Editing a nanobody against the UPF0122 protein GCW_01005

Target, the UPF0122 protein GCW_01005 from Mycoplasmatota: MIMKKQVISFEQWNLLNELFSYYHKLLSDKIKLYLEEFLINNLSYNEIATNYQISKYAVYDQIQKGIEQLKNYEQLLLLNQLSKQRLKLYEQISDPNLKQALLIIEQK

Starting binder, a nanobody of 116 residues: QLQLVESGGGLVQAGGSMRLSCAASGSITNYLMGWHRQAPGKQRELVAAIKSDNPRYDDSVKGRFTISRDNTKNTVYLQMNSLKVEDTAVYYCARLFPGSGRLTYWGQGTQVTVSS

Structure prediction before any mutation:
């Protein structure tokens, strides 16, 4: 139980999960694997290092590279930011069938 | 199609407790599940998430809220203690990232109102 809980804030963790959901297929297999354990499966760096029998520093390095890649993809592609802007506009739609159709498209 | 139905909301005095439930129409076992809230005039925000034994919480609720789940009942819970007026919001259950979408399934939400 002496393992630390998280190395990033909850707000950062949530943002990274949003970015990961858009861009995970663009990541290398190793980076995606460790990021999935960290972000989706909620494992600490130590737990990942133990499970894969590698150093904590190797886990940290791969995760930091992945985070940088996610941020760079969002800077270039804006998928998350534009989706949030569209969702705000959808709140103004009175036609429920059109609104639902647009929300389905946002789910990809 | 997965459906999520939140329940358990209502009016409570500050300092009180309330437990929210989220019944899923399908399995939640391998998914990251979360509770979001939306206060009037604010964006919807994730306040707690859980997969396996590993919950995570926003700092504003840490130590007061507990997320848990029962995979045999396909149900997620949010135990809210020491409630504050600022916890007033509509609370939504969601399934997070299954590879098919980010926050792909929502219920109608359940209103929690904390009075002073």
């Amino acid at each position: 139980m002496i393992m630390k809980k998280q190395v990033i804030s909850f707000e950062q963790w949530n943002l990274l999960n949003e970015l990961f959901s858009y861009y995970h297929k663009l990541l290398s297999d190793k980076i995606k694997l460790y990021l999935e354990e960290f972000l989706i499966n909620n494992l600490s760096y130590n737990e990942i290092a133990t499970n894969y029998q590698i150093s904590k520093y190797a886990v940290y390095d791969q995760i930091q590279k992945g985070i940088e890649q996610l941020k760079n993809y969002e800077q270039l592609l804006l998928l998350n930011q534009l989706s949030k802007q569209r969702l705000k506009l959808y709140e103004q739609i009175s036609d429920p069938n059109l609104k639902q159709a647009l929300l389905i498209i946002e789910q990809k | 199609q997965l459906q999520l139905v939140e329940s358990g909301g209502g009016l409570v005095q500050a300092g009180g407790s309330m437990r929210l439930s989220c019944a899923a129409s399908g399995s939640i076992t391998n998914y990251l599940m979360g509770w979001h809230r939306q206060a009037p005039g604010k964006q919807r925000e994730l306040v707690a998430a859980i997969k396996s034994d590993n919950p995570r919480y926003d700092d504003s609720v840490k130590g007061r809220f507990t997320i848990s789940r029962d995979n045999t009942k396909n149900t997620v819970y949010l135990q809210m203690n020491s409630l504050k007026v600022e916890d007033t919001a509509v609370y939504y259950c969601a399934r997070l990232f299954p590879g098919s979408g980010r926050l792909t399934y929502w219920g109608q939400g359940t209103q929690v109102t904390v009075s002073s």

The site was mostly helical. With each chain numbered sequentially, not by an antibody scheme, target Phe10 and Trp13 formed an aromatic patch covered by binder Leu32 in CDR1, Leu46 in the framework, and Ala49, Arg56 and Asp58 in CDR2. Binder Lys51 hydrogen-bonded to target Asn41, and binder Arg56 to target Gln6 and Asn42. In CDR3, Phe97 and Arg102 lay against target Ser21, while the backbone of Thr104 bonded to target Gln107. All structures and outcomes here were computed, and none was tested by experiment. The starting binder served as the first running best.

1. When Pro55Ser/Tyr57Asn/Gly101Asn was introduced, the predicted verdict for binding was impairment. Binder Pro55 and Gly101 had made no lasting contact, and Tyr57 had only brushed target Phe10, yet the variant could not be placed reliably on the target. Those contacts did not explain the loss, though replacing proline and glycine may have altered the loop shapes.

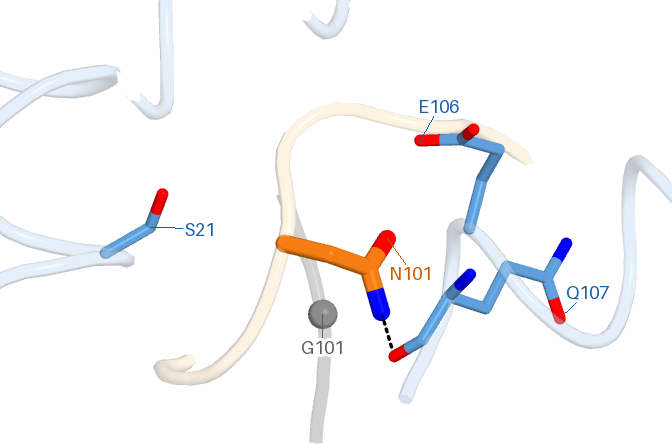
Gly101Asn near target Ser21, Glu106 and Gln107, with the old side chain gray, the new one orange and target residues blue. Each close-up shows one of several predicted models, with close polar atoms joined by dashes; a bond that most other predictions lack is treated as absent in the text.

2. Binding-wise, the Arg56Lys/Asp58Glu/Thr104Leu variant was predicted to be about unchanged. Binder Lys56 preserved the packing on target Phe10 and Trp13 and the hydrogen bond to Asn42, though not the one to Gln6. Binder Glu58 still met target Phe10 but sat near the like charge of Glu11, and binder Leu104 only grazed target Gln107. The edits were not kept.

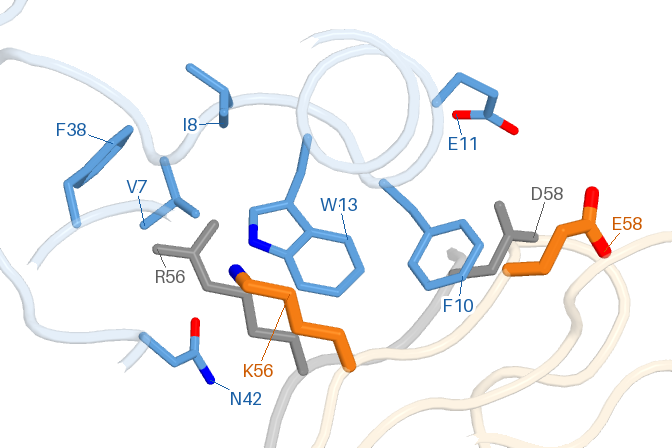
Arg56Lys and Asp58Glu with target Phe10, Glu11, Trp13 and Asn42.

3. The computed effect of Asp58Thr on affinity was detrimental. The aspartate had rested against target Phe10, whereas threonine left the binding position uncertain. Removing the charge was evidently not enough to help, and a short side chain that branches near the backbone may have fitted poorly.

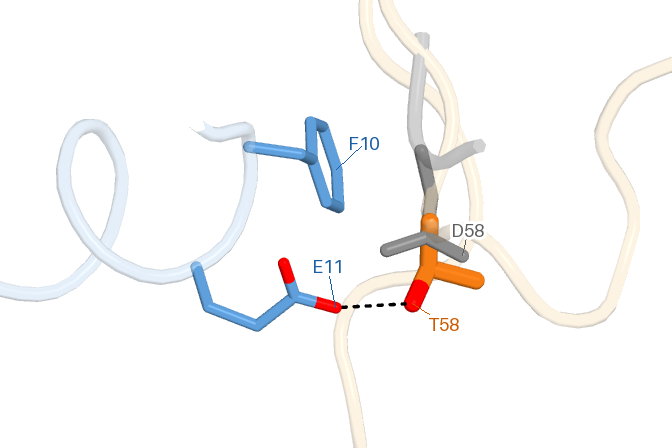
Asp58Thr beside target Phe10 and Glu11.

4. The modelled interface for Ala49Asp/Phe97Trp/Arg102Lys was likely worse than that of the running best. Binder Ala49 had touched target Trp13, and the two CDR3 residues had shared target Ser21. No dependable arrangement emerged afterwards. A carboxylate against an aromatic ring, or extra bulk in CDR3, could have been responsible.

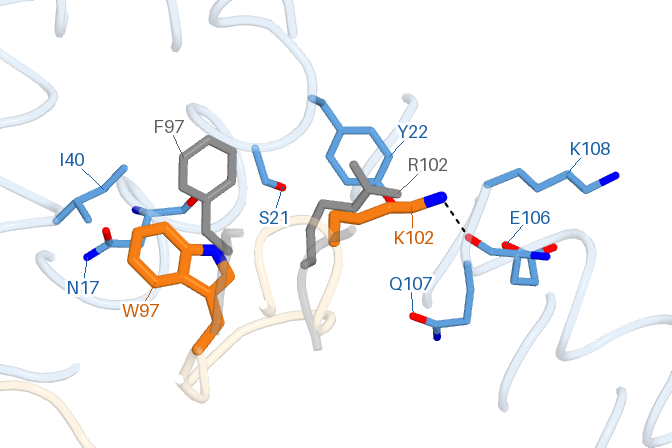
Arg102Lys and Phe97Trp with target Asn17, Ser21, Tyr22 and Lys108.

5. With Phe97Arg introduced, the prediction was impaired binding. The CDR3 phenyl ring had lain on the target helix at Ser21, and with arginine the complex was no longer well defined. This single edit suggested that the surface suited a flat, nonpolar group better than a flexible, charged one.

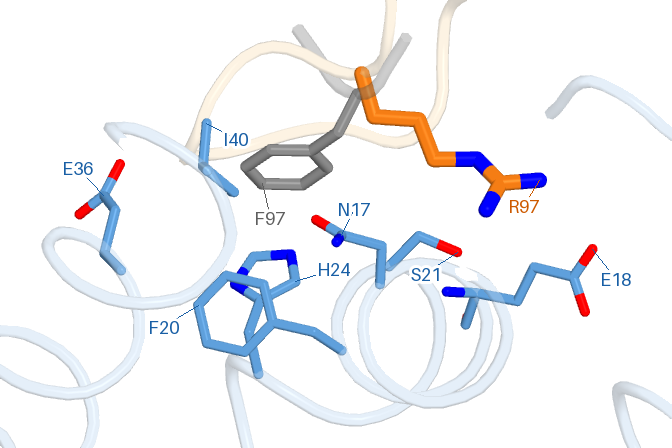
Phe97Arg among target Asn17, Glu18, Phe20 and Ser21.

6. In predicted binding, the Thr29Ile/Asn54Asp/Thr104Ile variant was impaired. Binder Thr29 in CDR1 had lacked a steady partner, Asn54 had skimmed target Asn41 and Asn42, and binder Thr104 had bonded through its backbone to target Gln107. The new contacts could not be read with confidence, and no one edit could be blamed.

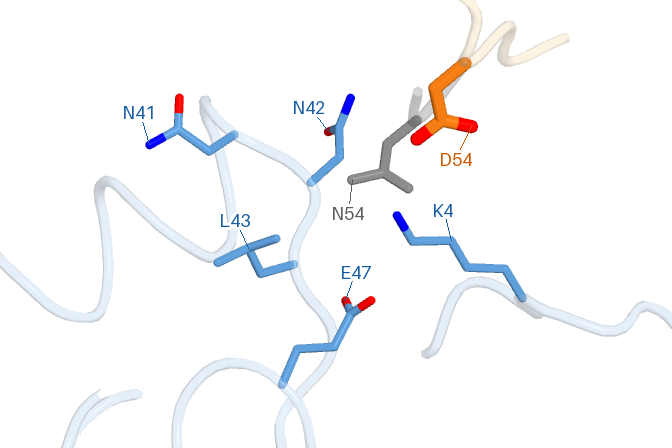
Asn54Asp near target Asn41, Asn42 and Glu47.

7. From Thr104Asp, essentially no effect on affinity was expected. The backbone hydrogen bond to target Gln107 disappeared, and the aspartate found no regular partner, which suggested that this bond contributed little. The starting binder remained the running best.

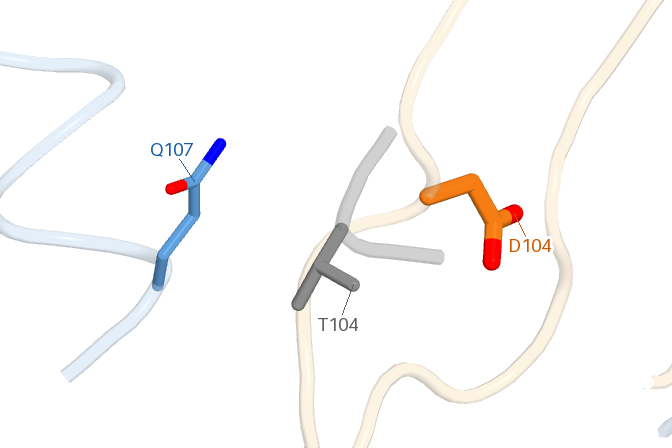
Thr104Asp beside target Gln107.

8. The computed interface for Asp58Leu was likely better than that of the running best. Leucine sat against target Phe10 as aspartate had, and binder Leu103 gained packing on target Gln107. A sizeable nonpolar side chain plausibly covered the phenyl ring better than either acid or the smaller threonine, while avoiding repulsion from target Glu11. The edit was carried forward.

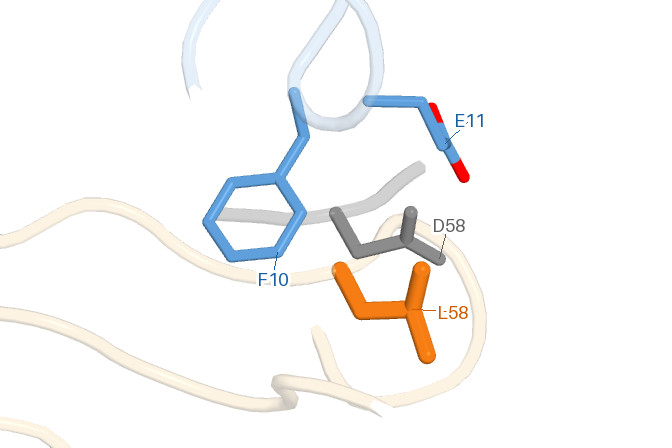
Asp58Leu beside target Phe10 and Glu11.

9. When Lys51Leu/Arg56Thr/Phe97Asn was introduced, the predicted verdict was severe impairment. Binder Lys51 and Arg56 had hydrogen-bonded to target Asn41 and Asn42, with the arginine also covering the aromatic patch. Binder Phe97, in the running best, lay on target Asn17 and Glu18. The variant had no trustworthy placement, perhaps because several anchors were shortened at once.

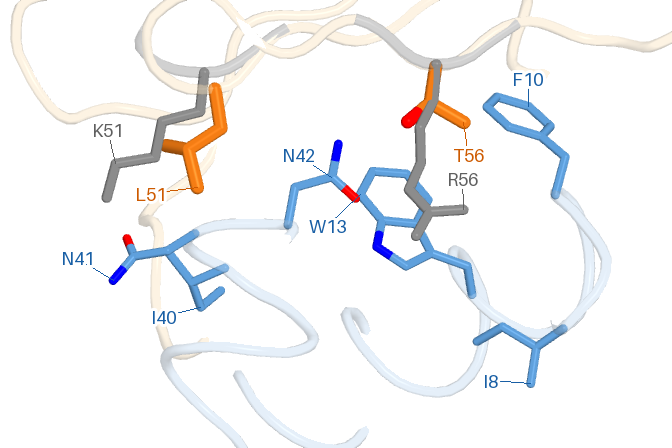
Arg56Thr and Lys51Leu, laid onto the earlier design's pose, with target Phe10, Trp13, Asn41 and Asn42.

10. Binding-wise, the Tyr57Val/Phe97His/Thr104Asn variant was predicted to be greatly impaired. Its position on the target was unresolved. Binder Tyr57 had scarcely reached target Phe10, and the backbone bond from binder Thr104 had earlier seemed dispensable. The more polar ring at position 97, facing target Asn17 and Glu18, was therefore a reasonable but unproven suspect.

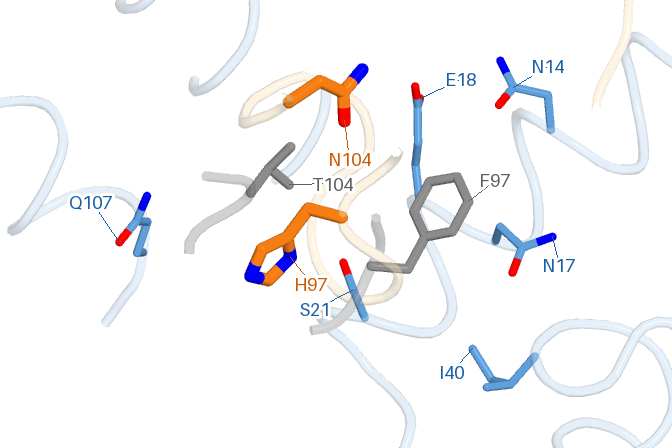
Phe97His and Thr104Asn with target Asn17, Glu18 and Gln107.

11. The modelled effect of Tyr57Leu/Phe97Leu/Arg102Leu on affinity was strongly detrimental. Of these binder residues, only Phe97 had packed firmly, while Arg102 had just reached target Gln107 and Lys108. The leucines gave no convincing complex, suggesting that nonpolar character alone could not replace the shapes or charge removed.

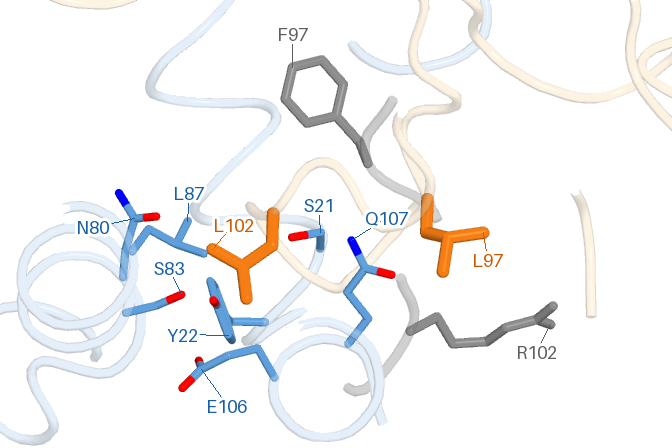
Arg102Leu and Phe97Leu, overlaid on the earlier design's pose, with target Ser21, Tyr22 and Gln107.

12. The predicted interface for Lys51Leu/Gly101Asp/Tyr105Lys was likely far worse than that of the running best. Leucine could not supply the side-chain hydrogen bond to target Asn41. The other edits added charges to CDR3, where Gly101 had grazed target Ser21 and binder Tyr105 had made no persistent contact. Without a reliable structure, the cause stayed open.

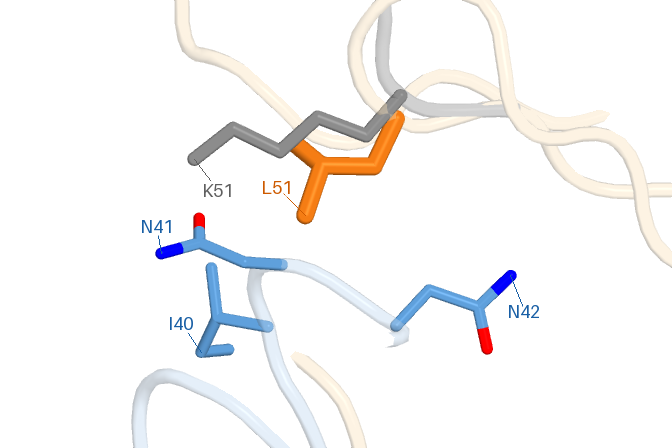
Lys51Leu, laid onto the earlier design's pose, with target Ile40, Asn41 and Asn42.

13. With Gly99Leu introduced, the predicted verdict for binding was improvement. The CDR3 glycine had hardly touched target His24, whereas leucine packed against target Phe20, Ser21 and His24, apparently covering a second aromatic patch. Binder Phe97 also gained contact with target Trp13, although binder Leu103 lost its packing on target Gln107. The edit joined Asp58Leu in the running best.

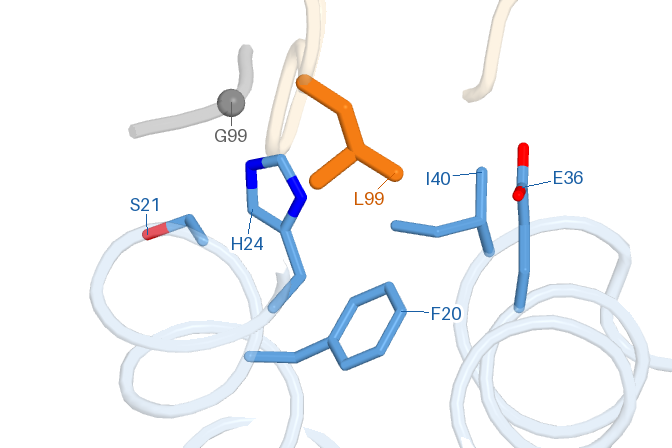
Gly99Leu among target Phe20, Ser21 and His24.

14. In computed binding, the Tyr57Asn/Leu99Val/Leu103Glu variant was greatly impaired. No clear binding geometry remained. Valine may have been too short to reach target Phe20 and His24 as leucine had. Binder Tyr57 and Leu103 had made only glancing contacts, but their replacement could also have mattered.

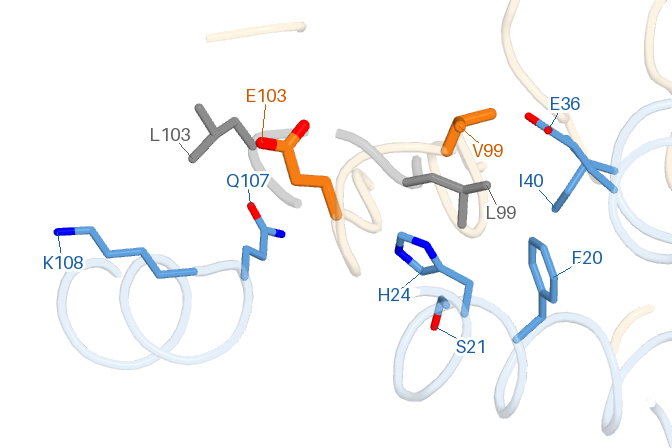
Leu99Val and Leu103Glu with target Phe20, His24 and Gln107.

15. The expected effect of Leu99Ser on affinity was strongly detrimental. Serine held none of the contacts with target Phe20, Ser21 and His24, and binder Phe97 lost its packing on target Trp13. This mirrored variant 13, supporting the inference that a large nonpolar residue here both covered the patch and helped position the rest of CDR3.

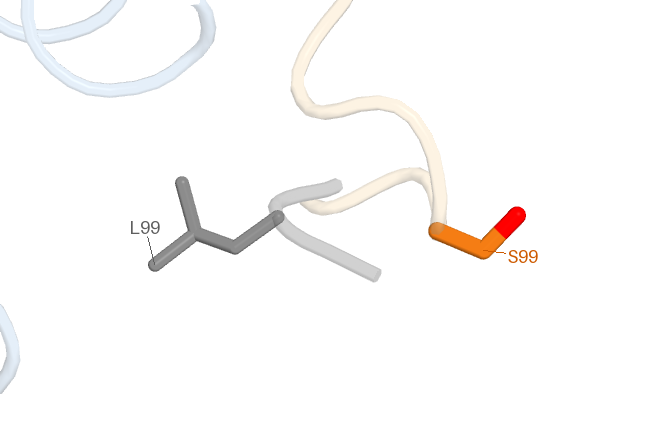
Leu99Ser, with the old binder laid onto the new pose.

16. The modelled interface for Arg102Lys was likely about equal to that of the running best. Arginine had hydrogen-bonded to target Ser21 and leaned on target Tyr22, Gln107 and Lys108, while lysine merely brushed Gln107. Those contacts seemed to add little, though the retained positive charge might have mattered. The edit was not kept.

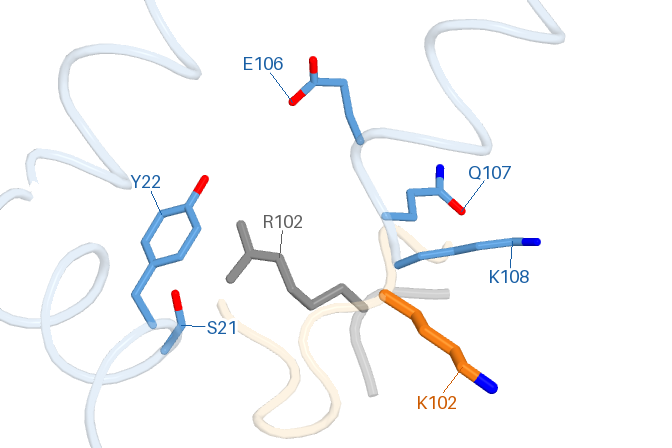
Arg102Lys with target Ser21, Tyr22, Gln107 and Lys108.

17. When Tyr57Gln/Leu99Gly/Arg102Phe was introduced, severe impairment of binding was predicted. Glycine removed the side chain that had covered target Phe20 and His24, and the variant could not be positioned with confidence. That agreed with the other results at binder position 99, although losing the ring at 57 or the charge at 102 may have contributed.

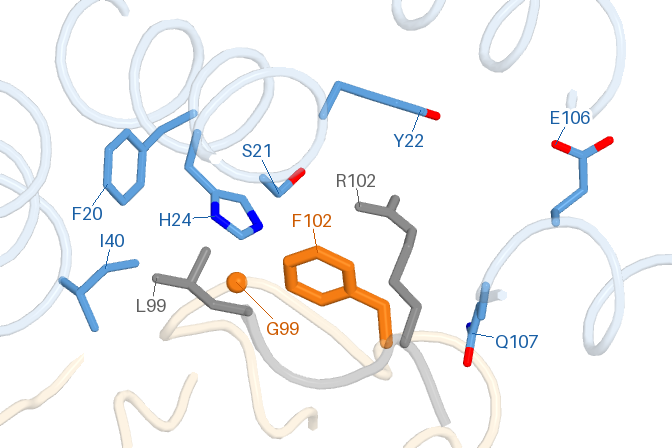
Arg102Phe and Leu99Gly, overlaid on the earlier design's pose, with target Phe20, Ser21, Tyr22 and His24.

18. Binding-wise, the Asn54Phe/Pro55Ala/Thr104Asp variant was predicted to be improved. Binder position 54 exchanged a backbone hydrogen bond to target Asn42 for packing on that residue. Binder Ala55, like the proline, made no steady contact, and Asp104 gave up the bond to target Gln107. Binder Lys51 and Arg56 lost packing on target Asn41 and Asn42, respectively, but kept their hydrogen bonds. Since Thr104Asp alone had earlier been neutral, the new ring or a freer CDR2 backbone plausibly helped. All three edits were kept.

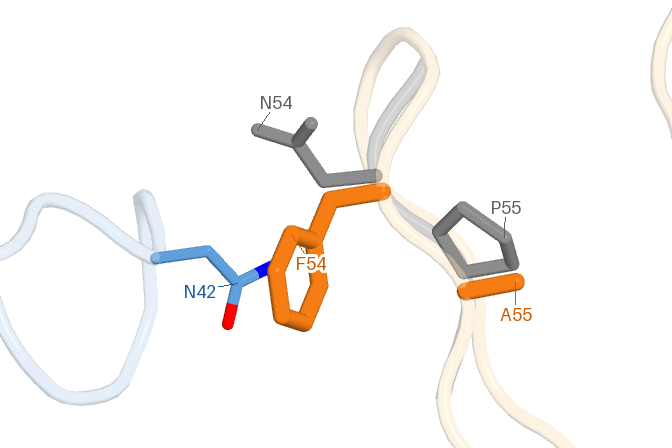
Asn54Phe and Pro55Ala beside target Asn42.

The overall best design carried Asn54Phe/Pro55Ala/Asp58Leu/Gly99Leu/Thr104Asp: QLQLVESGGGLVQAGGSMRLSCAASGSITNYLMGWHRQAPGKQRELVAAIKSDFARYLDSVKGRFTISRDNTKNTVYLQMNSLKVEDTAVYYCARLFPLSGRLDYWGQGTQVTVSS

Its predicted binding was far better than that of the start, although the interface was modelled with only moderate confidence. The framework also took part, with binder Gln38 hydrogen-bonding to target Glu91 and binder Gln43 resting on target Lys88.

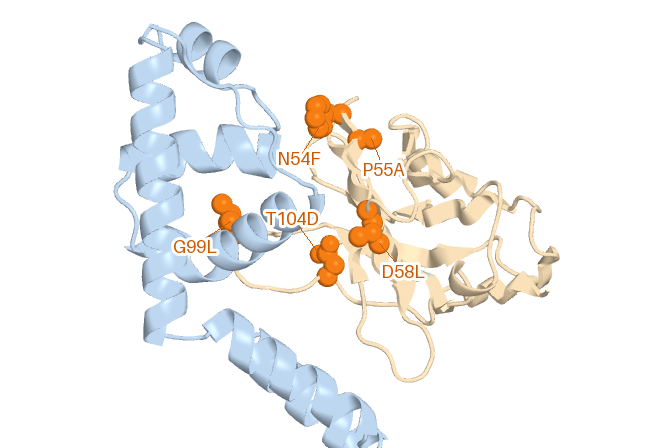
The whole final complex, with the target pale blue, the binder pale orange and side chains that differ from the start as orange spheres.

The predictions favored a binder that covered two aromatic patches on the target. Against target Phe10 and Trp13, they favored nonpolar side chains at binder positions 32, 46, 49 and 58, with leucine the best tried at 58, and a long basic residue at 56 that also bonded to target Asn42. Against target Phe20 and His24, they favored leucine at binder position 99. Between the patches, binder Phe97 lay along the target helix from Trp13 to Glu18. Binder Lys51 supplied a hydrogen bond to target Asn41, and binder Phe54 packed nearby, though its benefit was never isolated.

The predictions disfavored threonine at binder position 58, arginine at 97 and small side chains at 99. Every variant that replaced binder Lys51, Tyr57 or Phe97 fared worse, mostly alongside other edits, so keeping them was the cautious choice. There was more latitude toward the target's C-terminal end, where lysine at binder position 102 and aspartate at 104 shed contacts at little predicted cost.